# Tuning an antibody Fv against a YdhG-like protein

The starting design is an antibody Fv, a heavy and a light variable domain, set against a YdhG-like domain-containing protein from Hyphomonas. Structures and binding effects here are all computed rather than measured, so they may be mistaken.

Target: MAKSPAQTPDGFMEALDHPRKAEAQALRDIVRASGPHLVESLKWNAPSYALGADHLLTFNFADKKSVRLIFHCGTRRKETVGAPPFMEDTTDLLEWASDIRAIATFRNADDLVHAGPLLPGLIGEWITASRAG

Starting design: VH: QVQLVQSGSELKKPGASVKVSCKASGYTFTDHAINWVRQAPGQGLEWMGWIKTDIDEPTYAQGFTGRFVFSLDTSVSTAYLQISSLKAEDTAVYYCARDLEEDPGSPYPTGYMDVWGQGTTVTVSS VL: DIQMTQSPSTLSASVGDRVTITCRASQSVYDDLAWYQQKPGKAPKLLIYKADDLQSGVPSRFSGSGSGTEFTLTISSLQPDDFATYYCQQTFKLPVTFGQGTKLEIK

Structure prediction before any mutation:
């Protein structure tokens, strides 16, 4: 059975009503290129990227002033309140929500120009470090 | 209707144990995590942690990693909070609350609590 | 831990008044903020989530606004049923933390 257009990542992105839509589309292209083995689907009202059953990257469009990319570990790692981040972020793009979850925030095209060269490496390290657990 | 019904109030002596139950109805129990929240007399709300009901995996706030144990019986759609070696400072109302999840089977809870149990008062006195 | 600070601690108002309650986070929580209402002897009730999304069944006189570190709950025209204690709550970073509460009393 085929999903309706609104229930696919492409259809969702075409219908997206967000002031930072151009930035969201550019960021999606970077994510898809950086994690070609991740499966894209819709979760939490946004495109999300999974390795098997574990979602590792998920967009969040709730804030109209920015696009957020949520880095998380699915069920591969146990979340421990108070523990330090499970991996090092040398890009300084991440703000950590717990030891296993972090957020990158993009407010405009200049943020993407800055982050673009860094994101492929960061995403690759995230995928690798998440699997080690 | 979605509902969480907790076990009745308990009066305990220091050193005893208590097990609070939280029975869910009106929804698929394993689609939503269960949060536990404490409210000491005259105080605000304190998050104790949550349990992912689909994989039986608890997460505890610091301060709740020892004497407090979250558990499940999915066959009767029930979550449990067990407190061992009770202390006077454990006197509080204990709430279970369903995590608001936008997509069933999410790998982690949202932390928003859309349905609450009525609360269980645990009183610890000598 | 992210500290959530509400103001005022106590608010006196009359039926029909417009009231606002503020909540400040010690660091950005983006839009990951909820508001709860609690009446004496009862469990909290979710009013607002994601800073400004109204929970089903909550009257439209309740609204939320804000992002980052500053948030506001507004009741546009107080009703007798609205006298209660209100809590904000962030869920951006573990541990989940609540504000200390704002008691809304009849004047």
């Amino acid at each position: 059975m085929a999903k309706s257009p609104a229930q696919t990542p492409d259809g969702f992105m075409e219908a997206l009503d967000h002031p930072r839509k151009a930035e969201a589309q550019a960021l999606r292209d970077i994510v898809r290129a950086s994690g070609p083995h991740l499966v894209e689907s819709l979760k939490w009202n946004a495109p999300s990227y999974a390795l098997g059953a574990d979602h590792l990257l998920t967009f969040n469009f709730a804030d109209k002033k920015s696009v957020r990319l949520i880095f998380h570990c699915g069920t591969r790692r146990k979340e421990t309140v108070g523990a330090p981040p499970f991996m090092e972020d040398t890009t300084d793009l991440l703000e950590w929500a717990s030891d296993i979850r972090a957020i990158a925030t993009f407010r405009n095209a200049d943020d993407l120009v800055h982050a673009g060269p860094l994101l492929p490496g960061l995403i690759g390290e995230w995928i690798t470090a998440s699997r080690a657990g | 209707q979605v509902q969480l019904v907790q076990s009745g109030s308990e009066l305990k002596k220091p050193g005893a144990s208590v097990k609070v139950s939280c029975k869910a109805s009106g929804y698929t129990f394993t689609d939503h995590a269960i949060n536990w929240v404490r409210q000491a007399p005259g105080q605000g709300l304190e998050w104790m942690g949550w349990i992912k009901t689909d994989i039986d995996e608890p997460t505890y706030a610091q301060g709740f990693t020892g004497r407090f144990v979250f558990s499940l019986d999915t066959s009767v759609s029930t979550a449990y909070l067990q407190i061992s070696s009770l202390k006077a400072e454990d006197t509080a109302v204990y709430y279970c609350a369903r995590d608001l999840e936008e997509d069933p089977g999410s790998p982690y809870p949202t932390g928003y609590m859309d349905v609450w149990g009525q609360g269980t008062t645990v009183t610890v006195s000598s | 831990d992210i500290q959530m600070t509400q103001s005022p601690s106590t608010l006196s108002a009359s039926v029909g008044d417009r009231v606002t309650i503020t909540c400040r986070a010690s660091q950005s929580v983006y839009d990951d903020l909820a508001w709860y209402q609690q009446k004496p002897g009862k469990a909290p009730k979710l009013l607002i989530y994601k800073a400004d999304d109204l929970q089903s069944g909550v009257p439209s006189r309740f609204s939320g606004s804000g992002s980052g570190t500053e948030f506001t709950l507004t009741i546009s025209s107080l009703q007798p049923d609205d006298f209660a204690t209100y809590y904000c709550q962030q869920t951006f970073k573990l541990p989940v933390t609540f504000g200390q509460g704002t008691k809304l009393e009849i004047k």

Numbering runs sequentially along each chain, not by an antibody scheme.

Heavy CDR-H3 lies against target Trp44, His72 and Arg101, with heavy Asp103 forming a salt bridge to target Lys43. In light CDR-L1, Asp31 and Asp32 pair with target Arg68, and Tyr30 hydrogen-bonds to target Glu95 and Thr105. Light CDR-L3 runs along target Ala97, Ser98 and Ile103, while light Leu94, light Pro95 and heavy Trp47 gather around target Val81. This design is the current lead until something beats it.

## Heavy Ser106 to Asp and Pro107 to Asn, light Asp32 to Gly

Aspartate in place of heavy Ser106, asparagine in place of heavy Pro107 and glycine in place of light Asp32 are together predicted to be harmless. Heavy position 106 still touches target Trp44 but loses its hydrogen bond, heavy 107 lets go of Trp44 and Gly74, and light 32 loses its salt bridge to Arg68. New hydrogen bonds from heavy Thr59 and Tyr108 to the target backbone may compensate. The lead stays.

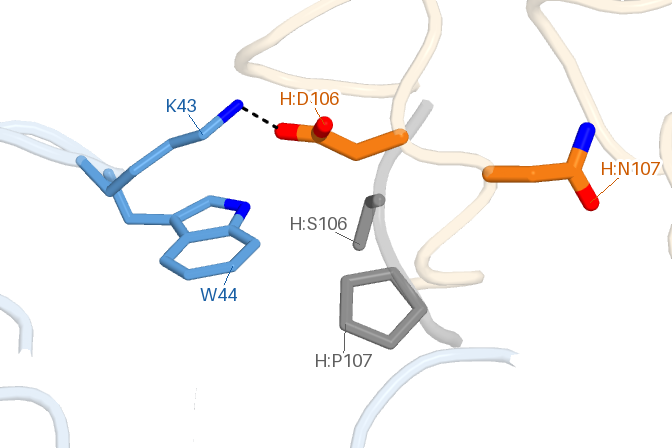
Heavy Asp106 and Asn107 near target Lys43 and Trp44, with the old binder overlaid on the new pose; old side chains are gray, new ones orange and target residues blue. In every panel, a dashed line is a polar contact in that particular model; some don't hold up in repeat predictions, and the text doesn't count them.

## Light Pro95 to Tyr

Tyrosine in place of light Pro95 is predicted to be very harmful, leaving no reliable binding pose. The proline rests against target Val81 and restrains the CDR-L3 backbone. A large aromatic residue probably can do neither in the same space.

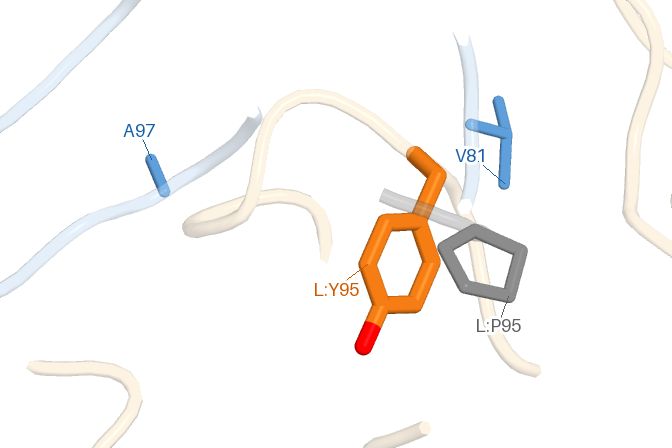
Light Tyr95 overlaid on the earlier pose, near target Val81 and Ala97.

## Heavy Asp103 to Leu, light Phe92 to Tyr and Leu94 to Arg

Combining leucine in place of heavy Asp103, tyrosine in place of light Phe92 and arginine in place of light Leu94 is predicted to be severely harmful. The original residues contact target Lys43, Ile103 and the patch around Val81, respectively. A long, charged arginine seems ill suited to that patch, but no convincing complex forms and the substitutions cannot be separated.

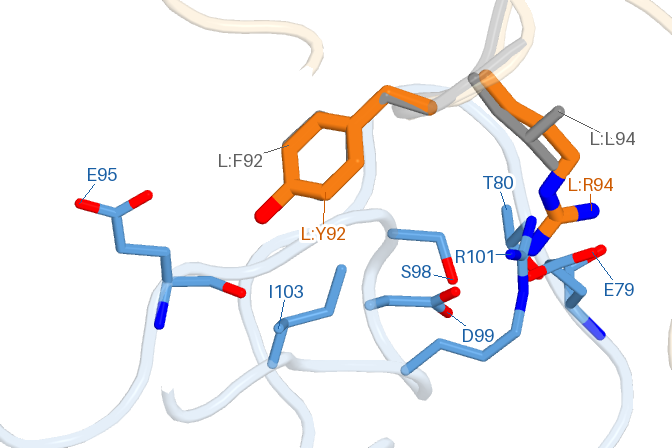
Light Arg94 and Tyr92 overlaid on the earlier pose, near target Glu79, Glu95, Ser98 and Ile103.

## Heavy Asp103 to Ser

On its own, serine in place of heavy Asp103 is predicted to be harmless. The salt bridge to target Lys43 goes, and the serine only grazes Asn45. Heavy Ser106 leaves target Trp44, while heavy Pro107 picks up His72. The Lys43 pairing looks dispensable, but with no gain the lead is unchanged.

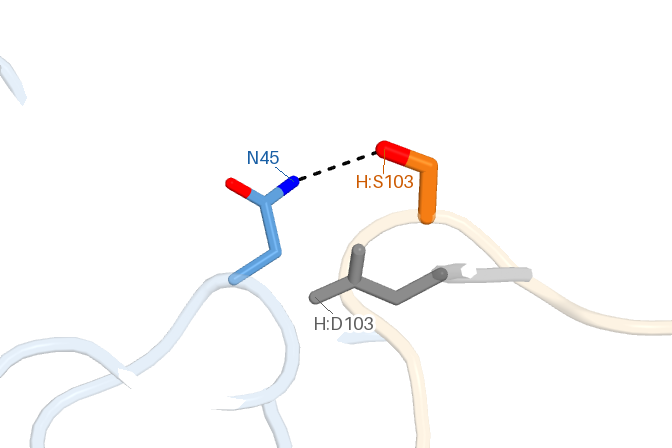
Heavy Ser103 beside target Asn45, with the old binder overlaid on the new pose.

## Heavy Ile34 to Leu and Pro107 to Tyr, light Phe92 to Tyr

With leucine in place of heavy Ile34, tyrosine in place of heavy Pro107 and tyrosine in place of light Phe92, the predicted effect is very harmful, and the Fv finds no dependable pose. Ile34 has no steady target contact, whereas Pro107 sits against target Trp44 and Gly74. Tyrosine may be too bulky there, though this design does not isolate it.

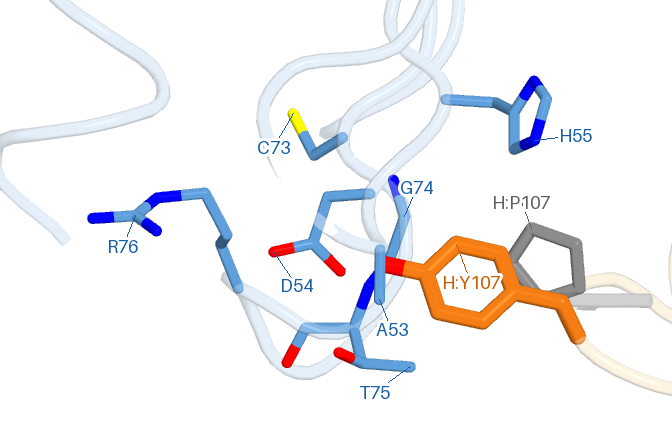
Heavy Tyr107 overlaid on the earlier pose, near target Cys73, Gly74 and Thr75.

## Light Asp31 to Ser

Serine in place of light Asp31 is predicted to be helpful. It gives up a salt bridge to target Arg68 and merely brushes Asp63, and heavy Asp103 loses its pairing with Lys43. The contacts alone don't explain the gain. Plausibly, removing a negative charge near target Asp63 relieves repulsion while light Asp32 still serves Arg68. This becomes the current lead.

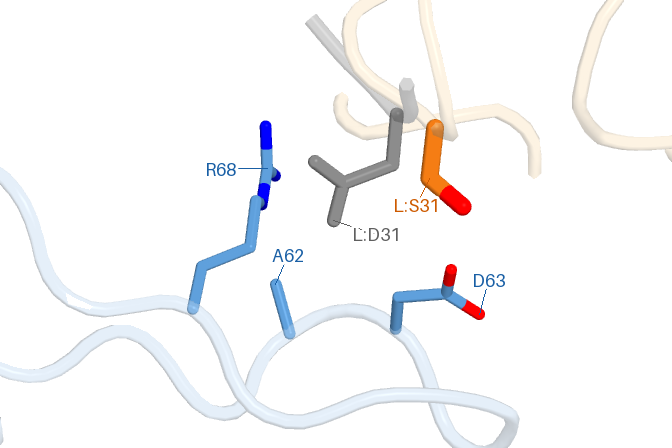
Light Ser31 with target Ala62, Asp63 and Arg68.

## Heavy Pro58 to Arg, light Tyr30 to Pro and Leu94 to Phe

Arginine in place of heavy Pro58, proline in place of light Tyr30 and phenylalanine in place of light Leu94 are predicted to be highly harmful as a set. No trustworthy pose remains. Pro58 hardly reaches target Lys78, but proline cannot supply Tyr30's hydrogen bond to target Glu95, and phenylalanine adds bulk beside Val81. Any of these changes could contribute.

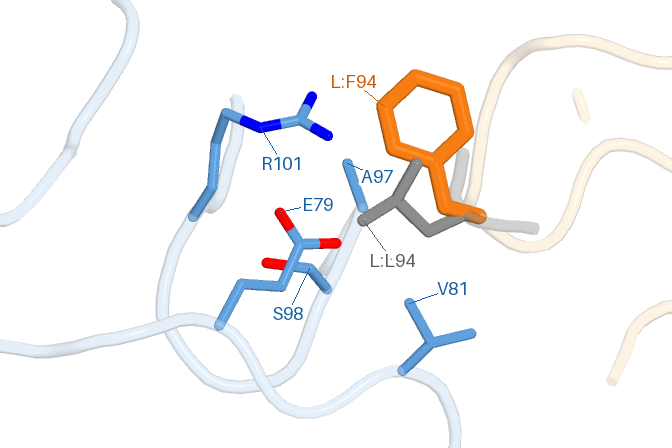
Light Phe94 with target Glu79, Val81, Ala97 and Ser98.

## Light Phe92 to Tyr

Tested alone, tyrosine in place of light Phe92 is predicted to be harmless. The ring stays on target Ile103, and the residue now touches and hydrogen-bonds to Glu95. Light Tyr30 loses its own packing against Glu95, so this may be an even trade. It is not carried forward, but it suggests that the other substitutions caused the trouble in the earlier combinations containing Tyr92.

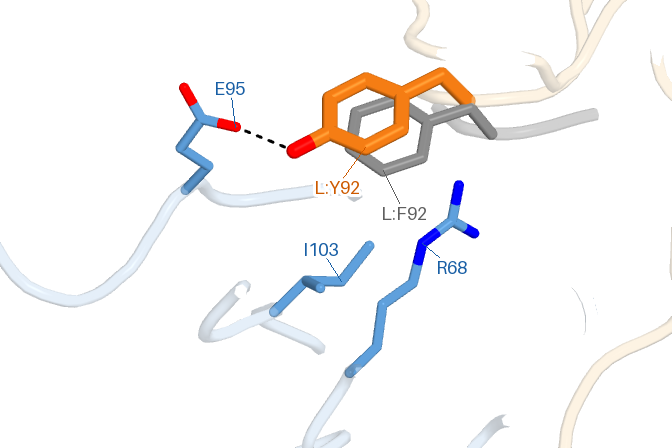
Light Tyr92 with target Arg68, Glu95 and Ile103.

## Heavy Pro104 to Leu

The prediction for leucine in place of heavy Pro104 is helpful. The proline scarcely touches target Lys43, whereas the leucine makes a backbone-mediated hydrogen bond with Asn60. Light Lys50 also meets target Ala62, and light Asp52 and Asp53 form salt bridges to Lys64. Removing proline frees a backbone NH and loosens the loop, which may let CDR-H3 settle against the target. This design takes over as the current lead.

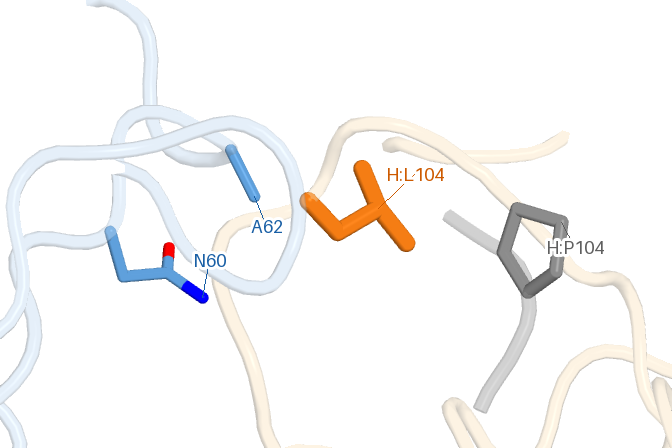
Heavy Leu104 near target Asn60 and Ala62, with the old binder overlaid on the new pose.

## Light Val29 to Ile, Leu33 to Phe and Thr91 to Val

Isoleucine in place of light Val29, phenylalanine in place of light Leu33 and valine in place of light Thr91 are jointly predicted to be helpful. Position 29 only skims target Arg68 before and after, and the others make no steady target contact. Heavy Tyr108, however, moves from target His72 to Ile70 and gains a hydrogen bond to Arg101. Better packing beneath the loops is a reasonable guess, with no single substitution getting the credit. All three enter the current lead.

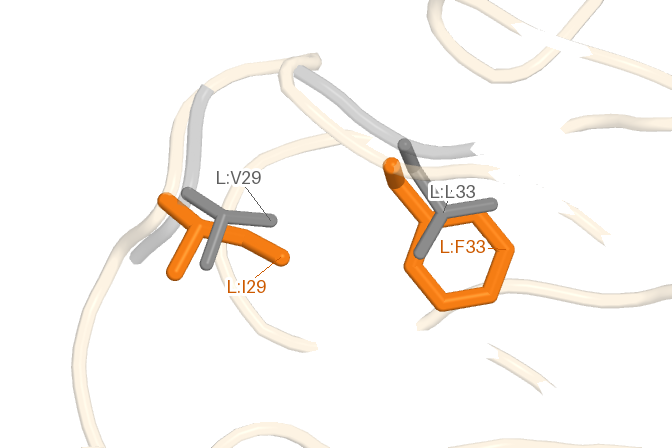
Light Ile29 and Phe33, with no target residue close enough to draw.

## Light Asp53 to Trp

Tryptophan in place of light Asp53 is predicted to be harmful. The aspartate pairs with target Lys64, while the neutral indole finds no lasting partner. Light Asp52 also loses Lys64, and heavy Tyr108 loses its hydrogen bond to Arg101. The cost may come from the missing charge, this wider disturbance or both.

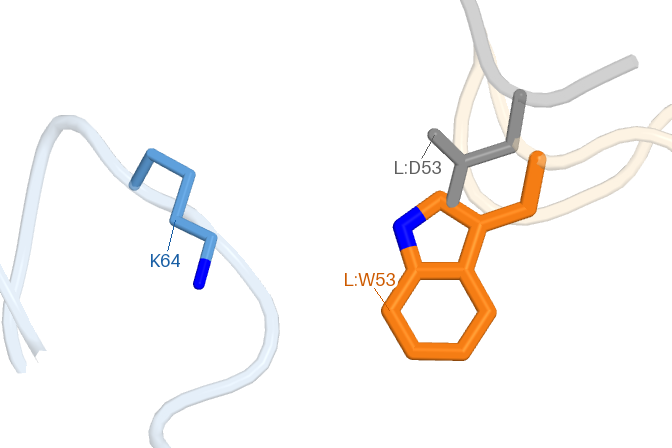
Light Trp53 and target Lys64.

## Light Tyr30 to Phe

Putting phenylalanine in place of light Tyr30 removes just a hydroxyl, and is predicted to be harmful. The ring still lies on target Thr105, but both the hydrogen bond and the packing with Glu95 disappear. That points to a need for a polar group facing the glutamate.

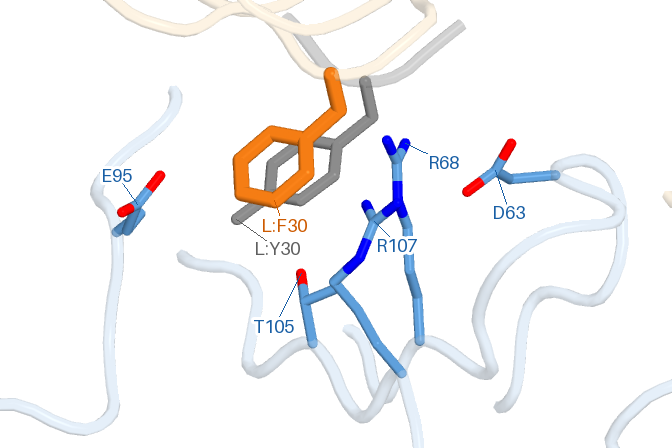
Light Phe30 with target Arg68, Glu95 and Thr105.

## Light Pro95 to Ile

A strongly harmful effect is predicted for isoleucine in place of light Pro95. It leaves target Val81 and only just reaches Ala97. Heavy Trp47 loses Val81 too, although heavy Thr65 picks it up, and CDR-H3 loses hydrogen bonds to target Asn60 and Arg101. Since tyrosine also fares badly here, proline's compact shape and fixed backbone probably matter more than hydrophobicity.

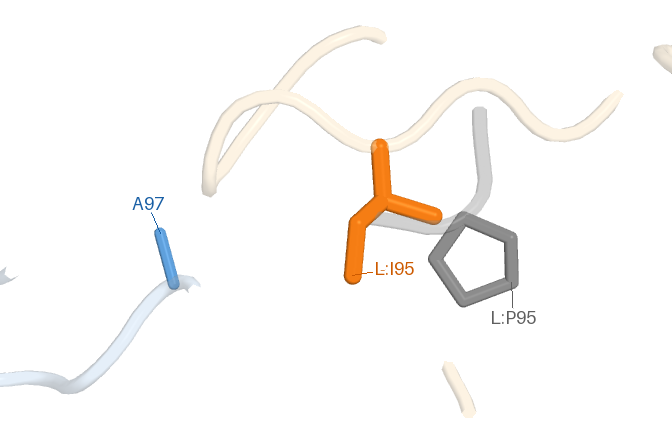
Light Ile95 near target Ala97, with the old binder overlaid on the new pose.

## Heavy Pro107 to Leu, light Tyr30 to Asn and Lys50 to Phe

Together, leucine in place of heavy Pro107, asparagine in place of light Tyr30 and phenylalanine in place of light Lys50 are predicted to be very harmful. The pose shifts. Heavy Leu107 keeps target Trp44 but drops Ile70 and His72. Light Asn30 hydrogen-bonds to target Glu95 and Arg107 without tyrosine's packing, and light Phe50 gains contact with Ala62, Asp63 and Lys65. These additions apparently cannot offset the losses, which include CDR-H3's hydrogen bonds to Asn60 and Arg101. No one substitution can be blamed.

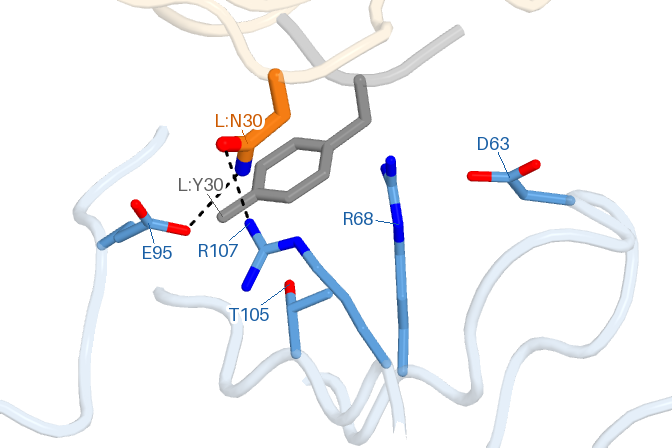
Light Asn30 with target Arg68, Glu95, Thr105 and Arg107.

## Light Tyr30 to Gln

Glutamine in place of light Tyr30 is predicted to be harmless. It trades the ring's packing for hydrogen bonds to target Arg68 and Thr105 and keeps the one to Glu95, supporting the idea that polarity matters here. Light Ser31 loses its bond to target Asp63, and light Asp52 and Asp53 release Lys64, so those contacts are not always essential. The lead keeps tyrosine.

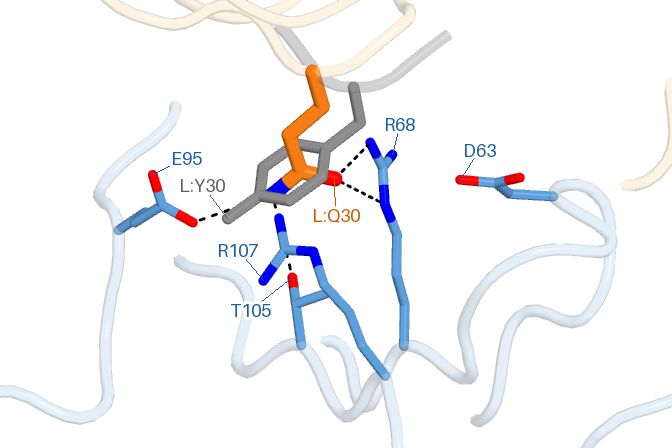
Light Gln30 with target Arg68, Glu95 and Thr105.

## Light Leu94 to Phe

By itself, phenylalanine in place of light Leu94 is predicted to be very harmful. It keeps leucine's contacts with target Glu79, Val81 and Ser98, and the backbone hydrogen bond to Ala97. Only the contact between heavy Trp47 and target Val81 is lost. That seems little for such a drop, so crowding by the ring is a tentative explanation.

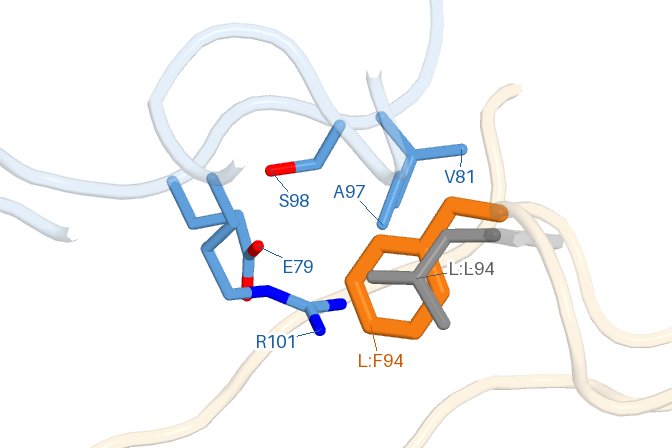
Light Phe94 among target Glu79, Val81, Ala97 and Ser98.

## Light Leu94 to Trp

Tryptophan in place of light Leu94 is likewise predicted to be severely harmful. It still touches target Glu79 and Ser98 but loses Val81 and the backbone bond to Ala97. CDR-H3 also gives up contacts with target Asn45, Asn60 and Ile70. Every larger residue tried here appears in a much poorer design, suggesting that leucine already fills the space.

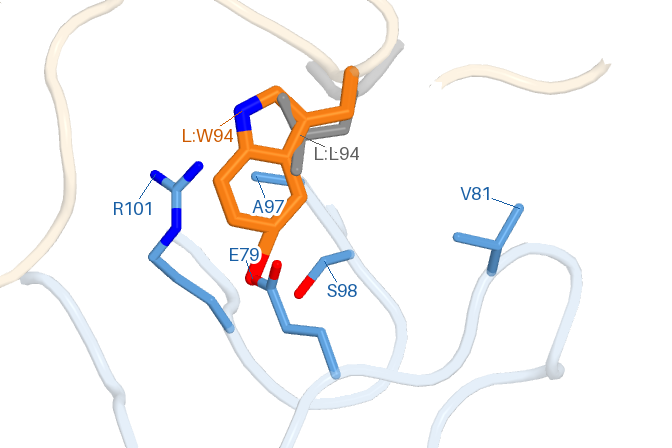
Light Trp94 among target Glu79, Val81, Ala97 and Ser98.

## The resulting design

The best design carries heavy Leu104 and light Ile29, Ser31, Phe33 and Val91. It is predicted to bind far better than the starting design, with a confidently modelled interface.

Final design: VH: QVQLVQSGSELKKPGASVKVSCKASGYTFTDHAINWVRQAPGQGLEWMGWIKTDIDEPTYAQGFTGRFVFSLDTSVSTAYLQISSLKAEDTAVYYCARDLEEDLGSPYPTGYMDVWGQGTTVTVSS VL: DIQMTQSPSTLSASVGDRVTITCRASQSIYSDFAWYQQKPGKAPKLLIYKADDLQSGVPSRFSGSGSGTEFTLTISSLQPDDFATYYCQQVFKLPVTFGQGTKLEIK

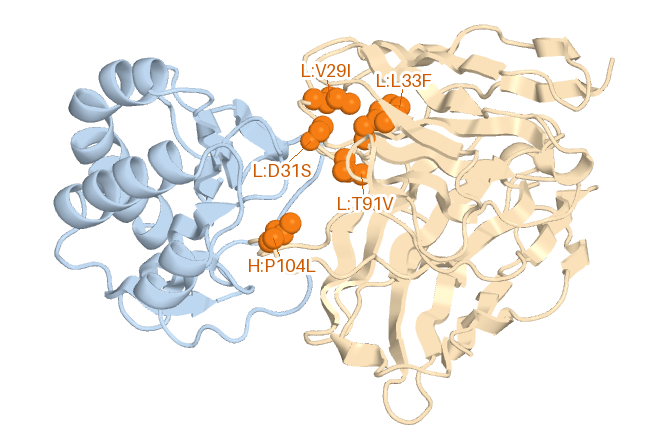
The whole final complex, with the target pale blue, the binder pale orange and side chains that differ from the start as orange spheres.

## What this target wants

The predictions favor a close, compact fit around target Val81 and Ala97: leucine at light 94 and proline at light 95, with heavy Trp47 alongside. Larger residues at either light position are the clearest thing to avoid.

Toward target Glu95, they favor a long hydrogen-bond donor at light 30, tyrosine or glutamine rather than phenylalanine. Light 92 can present either phenylalanine or tyrosine to target Ile103. Near target Asp63, serine is preferred to aspartate at light 31, and near Lys64, aspartate is preferred to tryptophan at light 53.

In CDR-H3, the favored arrangement has leucine at heavy 104 by target Asn60 and Ala62, heavy Pro107 against Trp44, Ile70 and His72, and heavy Tyr108 reaching Arg101. Bulky replacements for Pro107 are suspect, though tested only in combinations, and the salt bridge to target Lys43 appears optional. Beneath the loops, the predictions favor light Ile29, Phe33 and Val91 as a group.